Target, an MGMT family protein from Archangium: MPTKRKTAPRTGKERKPEPPPPFPEAVRRAVRAIPRGEVRSYAQVALYAGRPGAARGVGRELKTLENVPWWRVIRSNGTLAPSVAVEQSRRLKAEGVGMEGEGTRWRVKR

Starting binder: MPPDDDDEIDRFSREIIRAAEQSIAAARALLTELLRTRFPFFTAAERREYREALLEYLRRRRRRQ

This is the structural model for those sequences.
């Protein structure tokens, strides 16, 4: 790695990037960015949160994050996680997302 | 109860990251195939968006080395 040059211009054009937010906050920001009536997969959220490959971690964080539209996050194959599928399908339907299923087995219809 | 779905997605992401250590072109090829076979629910445009975002992440990661 090259040594840092203190003679380089520092007039706001090239500055040291801010550290990434902690993963829970990064997940919160990524999920809040999902528009009403749209869905994203856990894998998409993990990538947008800066941790590709952390889809399971996204699922864990969504269990505890408050005031985020968690129902807009689905599995990559279009299905809902069974543990939340009844409530999640209800919320997605209210946002105009086509849903098909019964009981705890729901998927997004496209 | 469905850990397999999350585990499988995370495993594919690790494969893509490992392929990128060899070349970004290798990562792109593998990612394109995986998105088509494992993410058929999302549209072609959505798959392209994900691919380009992941490739950009991987390019930034390499520049820091």
């Amino acid at each position: 790695m090259p040594t840092k040059r203190k003679t380089a211009p520092r007039t706001g054009k090239e500055r040291k990037p801010e550290p990434p937010p902690p993963f829970p906050e990064a997940v919160r920001r990524a999920v809040r960015a999902i528009p009403r009536g749209e869905v994203r997969s856990y894998a998409q959220v993990a990538l947008y949160a800066g941790r590709p490959g952390a889809a399971r971690g996204v699922g864990r964080e969504l269990k505890t994050l408050e005031n985020v539209p968690w129902w807009r996050v689905i599995r990559s194959n279009g299905t809902l996680a069974p543990s939340v599928a009844v409530e999640q399908s209800r919320r997605l339907k209210a946002e105009g997302v086509g849903m098909e299923g019964e009981g705890t087995r729901w998927r997004v219809k496209r | 109860m469905p850990p397999d779905d999350d585990d499988e997605i995370d495993r594919f992401s690790r494969e893509i990251i490992r392929a990128a250590e060899q070349s970004i072109a290798a990562a792109r090829a593998l990612l394109t195939e995986l998105l088509r076979t494992r993410f058929p629910f999302f549209t072609a445009a959505e798959r392209r968006e994900y691919r380009e975002a992941l490739l950009e992440y991987l390019r930034r990661r390499r520049r820091r080395q």

All structures and binding outcomes described here came from a computational model, and none was measured.

## Variant 1: position 2

Mutating the binder's proline 2 to isoleucine was predicted to strengthen binding. Neither side chain made steady contact with the target from this N-terminal loop position, so direct contacts did not explain the gain. Elsewhere, binder Ala53 began packing against target Tyr48, while binder Phe39 left target Ser76. This variant became the working design.

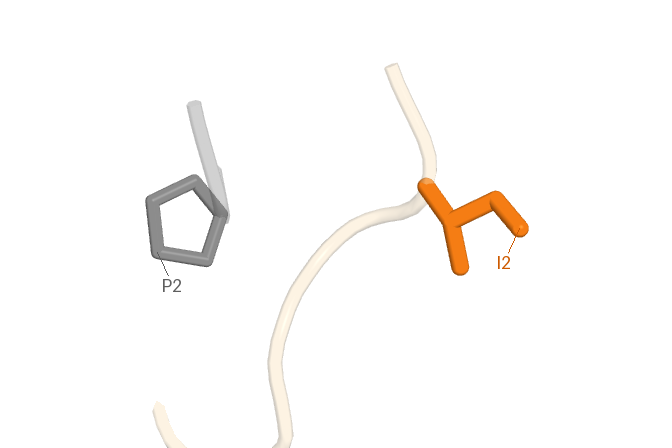
Proline 2 to isoleucine, with the old binder overlaid on the new pose, the old side chain gray, the new one orange, and no target residue (otherwise blue) near enough to draw. Throughout, dashed lines are the polar contacts of just the one model drawn; the text follows the consensus of the predictions, so the two can differ.

## Variant 2: position 54

With leucine 54 changed to phenylalanine in the binder's third helix, predicted affinity increased. Both side chains lay against target Leu47 and Pro52. The partners were unchanged, so the larger, flat ring probably covered this nonpolar patch more fully. Phe54 was carried forward.

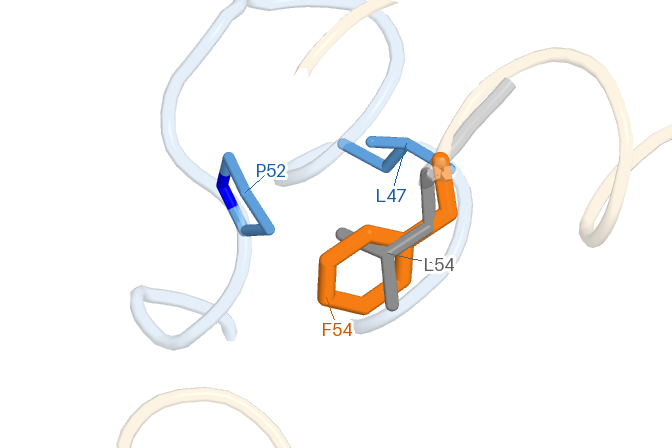
Leucine 54 to phenylalanine, beside target Leu47 and Pro52.

## Variant 3: positions 3 and 57

The modelled interaction got stronger when proline 3 to asparagine was combined with tyrosine 57 to phenylalanine. Pro3 had lacked a steady partner, whereas Asn3 rested on target Arg75 and hydrogen-bonded to target Asn77. In the third helix, Phe57 kept the tyrosine's contact with target Pro52 and also reached Gly50.

The backbone of binder Met1 gained a hydrogen bond to Arg75, and binder Ile9 lost touch with target Ala43. A better anchored N-terminus or closer nonpolar packing could each have helped, but their shares could not be separated. Both mutations entered the working design.

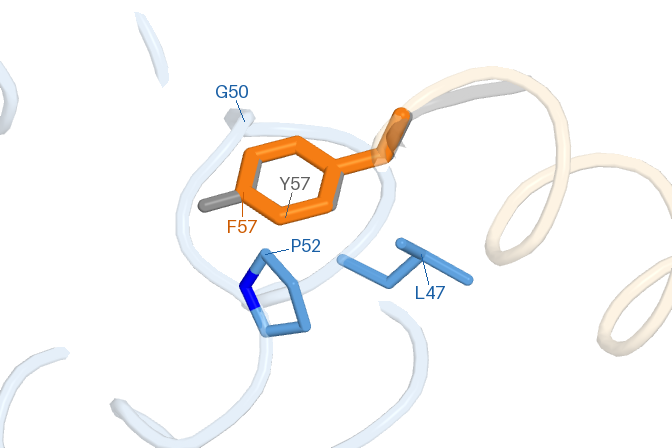
Tyrosine 57 to phenylalanine, with target Leu47, Gly50 and Pro52.

## Variant 4: positions 10 and 42

Together, aspartate 10 to glutamate and phenylalanine 42 to tyrosine were predicted to weaken binding. Asp10, in the first helix, had hydrogen-bonded to the backbone of target Ala54, Ala55 and Arg56. The longer glutamate lost Ala54, and binder Arg14 lost its bond to the backbone of target Gly53.

The binder's new loop tyrosine formed hydrogen bonds to target Ser41 and Gln44 but gave up the phenylalanine's contact with Ser76. Aspartate's shorter reach may have suited the target backbone better, though either mutation could have been responsible. Neither was kept.

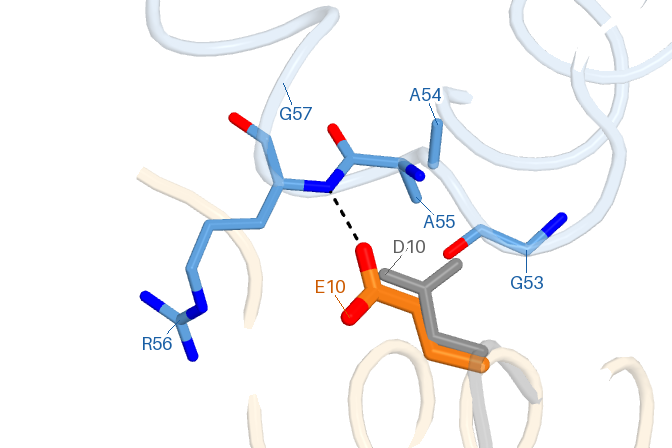
Aspartate 10 to glutamate, alongside target Gly53, Ala54, Ala55, Arg56 and Gly57.

## Variant 5: position 57

Changing phenylalanine 57 to leucine left predicted affinity about the same. Leucine packed against target Gly50 and Pro52 just as the ring had, suggesting that a sizeable nonpolar group sufficed here. The working design retained Phe57.

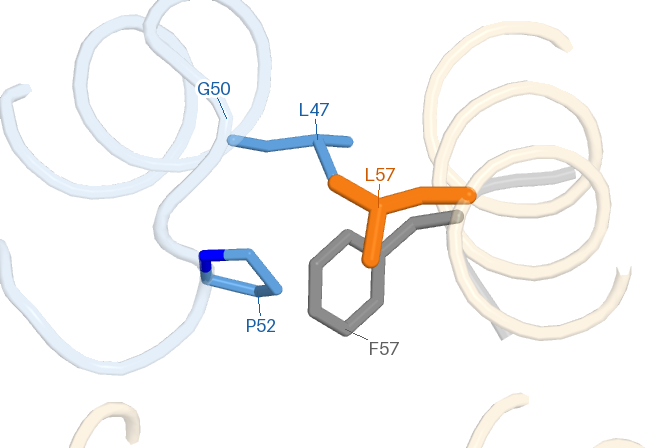
Phenylalanine 57 to leucine, near target Leu47, Gly50 and Pro52.

## Variant 6: position 46

Glutamate 46 to arginine, in the third helix, was predicted to be harmless. A salt bridge with target Arg110 disappeared, and the new arginine lay against the like-charged target Arg40. Meanwhile, binder Ile9, Phe39 and Phe42 picked up contacts with target Ala43, Gln44 and Val39, respectively. These may have offset the loss, or the salt bridge may have contributed little. Glu46 stayed.

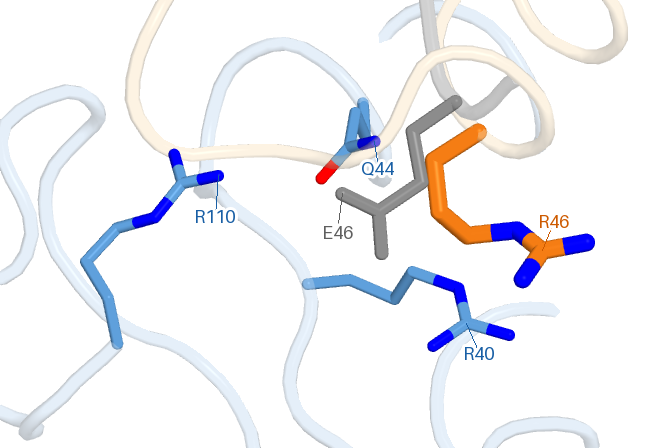
Glutamate 46 to arginine, with target Arg40, Gln44 and Arg110.

## Variant 7: position 53

The modelled interaction was essentially unchanged by mutating alanine 53 to isoleucine. Both third-helix residues touched target Leu47 and Tyr48. There seemed to be room for extra bulk, but it found no new partner, and the mutation was not adopted.

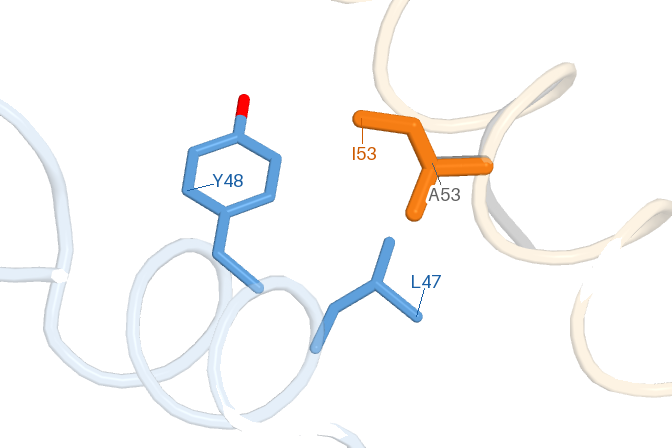
Alanine 53 to isoleucine, next to target Leu47 and Tyr48.

## Variant 8: position 7

The variant carrying aspartate 7 to tryptophan was expected to be a much weaker binder. Asp7, in the first helix, had formed a salt bridge with target Arg56. Tryptophan instead lay on target Pro52 and Gly53, and the binder's pose shifted.

Binder Met1 lost its hydrogen bond to target Arg75, and Ile2 lost contacts it had by then acquired with target Tyr42 and Ala55. New contacts from binder Phe39 to target Ser76 and from Phe41 to target Val39 did not compensate. Losing the charge, adding bulk, or both probably dislodged the N-terminus. Asp7 was retained.

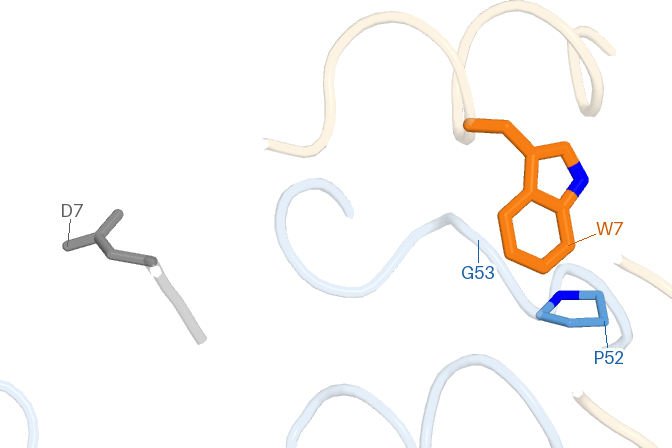
Aspartate 7 to tryptophan, with target Pro52 and Gly53 and the old binder overlaid on the new pose.

## Variant 9: position 50

Predicted affinity decreased sharply with tyrosine 50 mutated to lysine. Tyr50 had packed against target Gln44 and Leu47 from the third helix. The variant could not be placed reliably on the target, so lysine's contacts were unknown. A flexible, charged chain was plausibly a poor substitute for a broad ring over leucine, especially on a positively charged target. The working design kept Tyr50.

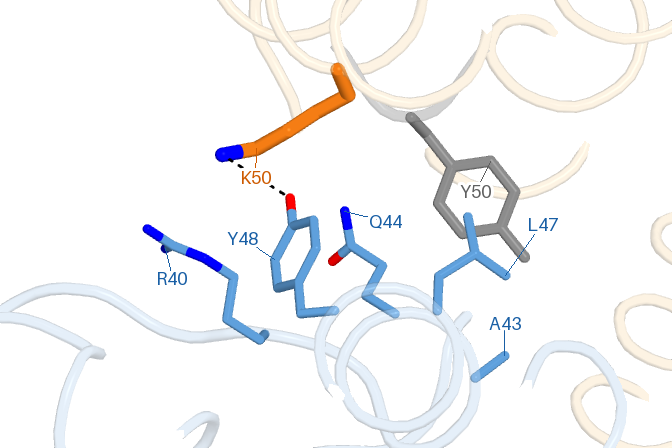
Tyrosine 50 to lysine, with target Arg40, Ala43, Gln44, Leu47 and Tyr48.

## Variant 10: positions 49 and 54

Pairing glutamate 49 to phenylalanine with phenylalanine 54 to isoleucine was predicted to be very harmful. Glu49 had only grazed target Tyr48, while Phe54 had covered Leu47 and Pro52. No dependable arrangement of the complex emerged.

Isoleucine branches close to the backbone and may have fitted poorly where leucine and phenylalanine had both been accommodated. The new ring at position 49 could also have been the cause. Both mutations were dropped.

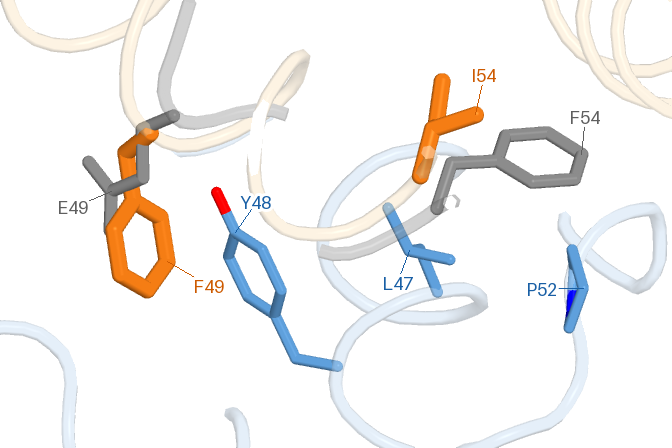
Phenylalanine 54 to isoleucine and glutamate 49 to phenylalanine, with target Leu47, Tyr48 and Pro52.

## Variant 11: position 50

Tyrosine 50 to phenylalanine made little difference to predicted binding. The ring still packed against target Gln44 and Leu47, so the hydroxyl appeared dispensable. Read alongside the lysine variant, this pointed to the ring as the useful part of Tyr50, which remained in the working design.

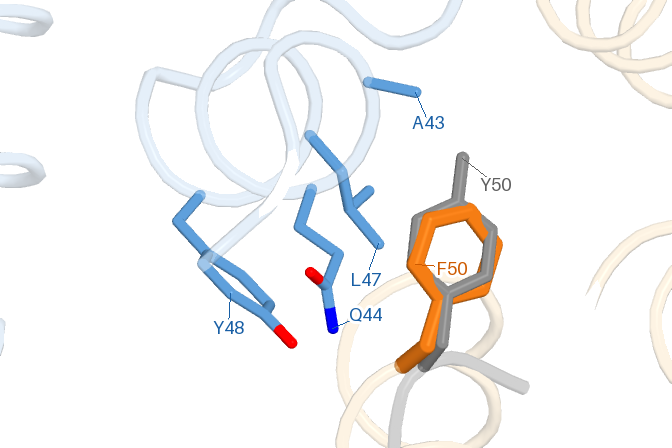
Tyrosine 50 to phenylalanine, beside target Ala43, Gln44, Leu47 and Tyr48.

## Variant 12: positions 41 and 53

With phenylalanine 41 to leucine and alanine 53 to histidine, the modelled interaction held steady. Phe41, in a binder loop, had nestled among target Ile74, Asn77, Gly78, Val108 and Arg110. Leucine kept only Arg110, adding a hydrogen bond to it through the binder backbone. His53 touched target Leu47 and Tyr48, as alanine had.

Binder Phe42 also left target Ser76, and Phe57 left target Gly50. The contacts did not explain why so much lost packing cost so little, and one mutation may have masked the other. Neither was carried forward.

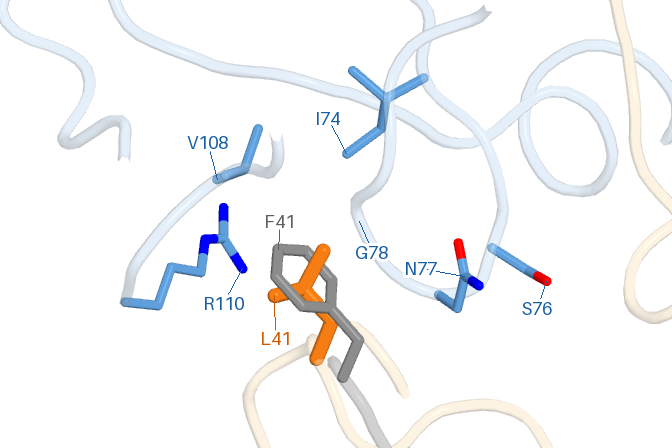
Phenylalanine 41 to leucine, with target Ile74, Ser76, Asn77, Gly78, Val108 and Arg110.

## Variant 13: position 1

Mutating methionine 1 to arginine was predicted to be neutral. Methionine's packing against target Lys63 was lost, and the arginine's charge sat near the likewise positive target Arg56. The backbone hydrogen bond to target Arg75 survived, perhaps explaining the tolerance, since it did not require a particular side chain. Met1 stayed.

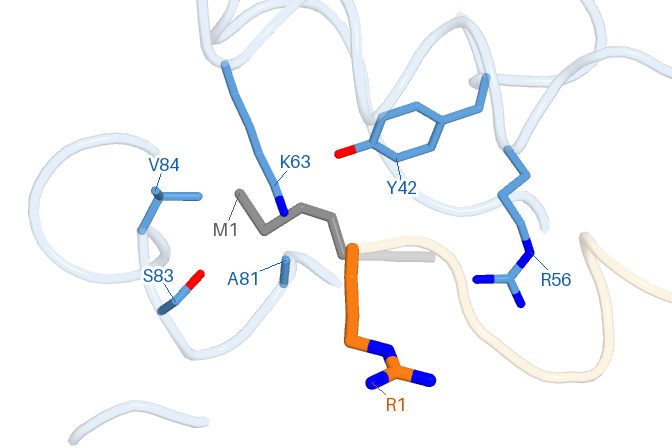
Methionine 1 to arginine, among target Tyr42, Arg56, Lys63, Ala81, Ser83 and Val84.

## Variant 14: position 1

Methionine 1 to phenylalanine was expected to give neither a stronger nor a weaker binder. The ring kept target Lys63 and added Tyr42, Gly59 and Val84, while the backbone bond to Arg75 persisted. Extra packing at a probably mobile chain end seemed to count for little, and the mutation was not kept.

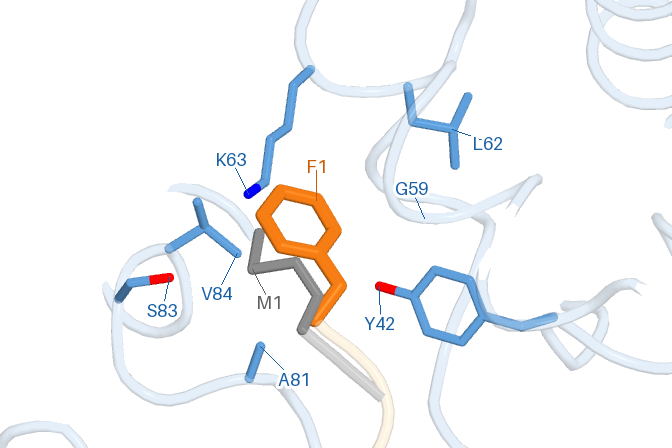
Methionine 1 to phenylalanine, among target Tyr42, Gly59, Leu62, Lys63, Ala81, Ser83 and Val84.

## Variant 15: position 14

Predicted affinity hardly moved when arginine 14 was changed to lysine. Arg14 had hydrogen-bonded from the first helix to the backbone of target Gly53, which lysine only brushed. That bond therefore appeared to be a minor contributor. The working design retained arginine.

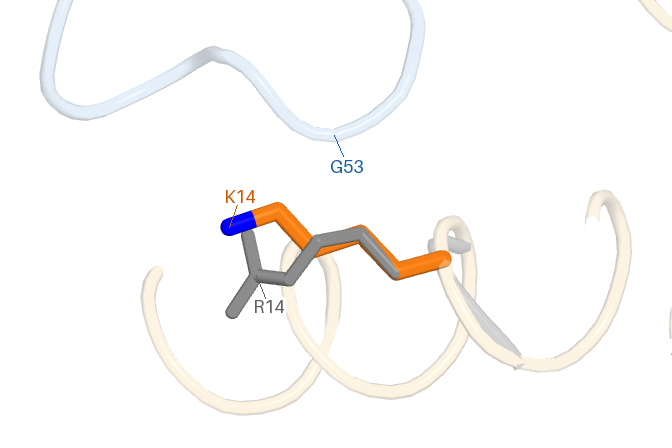
Arginine 14 to lysine, near target Gly53.

## Variant 16: position 2

Isoleucine 2 to valine was predicted to be harmless. Although a carbon smaller, valine packed against the same target residues, Tyr42, Ala55 and Arg56. Either branched nonpolar side chain seemed adequate, and Ile2 remained.

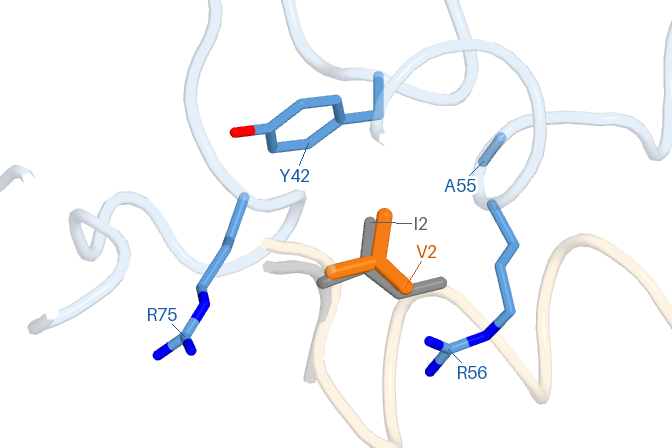
Isoleucine 2 to valine, with target Tyr42, Ala55, Arg56 and Arg75.

## The final design

The best design overall was variant 3, which combined proline 2 to isoleucine, proline 3 to asparagine, leucine 54 to phenylalanine and tyrosine 57 to phenylalanine. It was expected to be a much stronger binder than the starting design, and its interface was modelled with confidence.

Final binder: MINDDDDEIDRFSREIIRAAEQSIAAARALLTELLRTRFPFFTAAERREYREAFLEFLRRRRRRQ

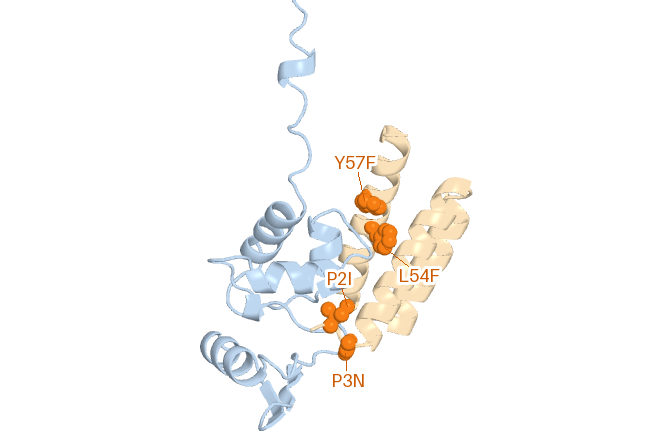
The final complex, with the target pale blue, the binder pale orange and the side chains that differ from the start shown as orange spheres.

## What the target wanted

The predictions favored nonpolar cover from the binder's third helix over target Leu47 and Pro52. That meant an aromatic ring at position 50, phenylalanine over leucine at 54, and phenylalanine or leucine at 57. Position 53 tolerated larger side chains without evident benefit.

In the first helix, they favored retaining Asp7 opposite target Arg56 and Asp10 against the target backbone from Ala54 to Arg56, although position 10 was never changed alone. Binder Asp6 hydrogen-bonded to target Ser76 but went untested. At the N-terminus, they favored isoleucine or valine at position 2 and, as part of a paired change, Asn3 beside target Arg75 and Asn77.

Binder Phe41 and Phe42 added loop packing, but neither was shown to be essential. Positions 1, 14 and 46 accepted the substitutions tried. The predictions argued most strongly against tryptophan at 7, lysine at 50, and phenylalanine at 49 together with isoleucine at 54, and less strongly against glutamate at 10 together with tyrosine at 42.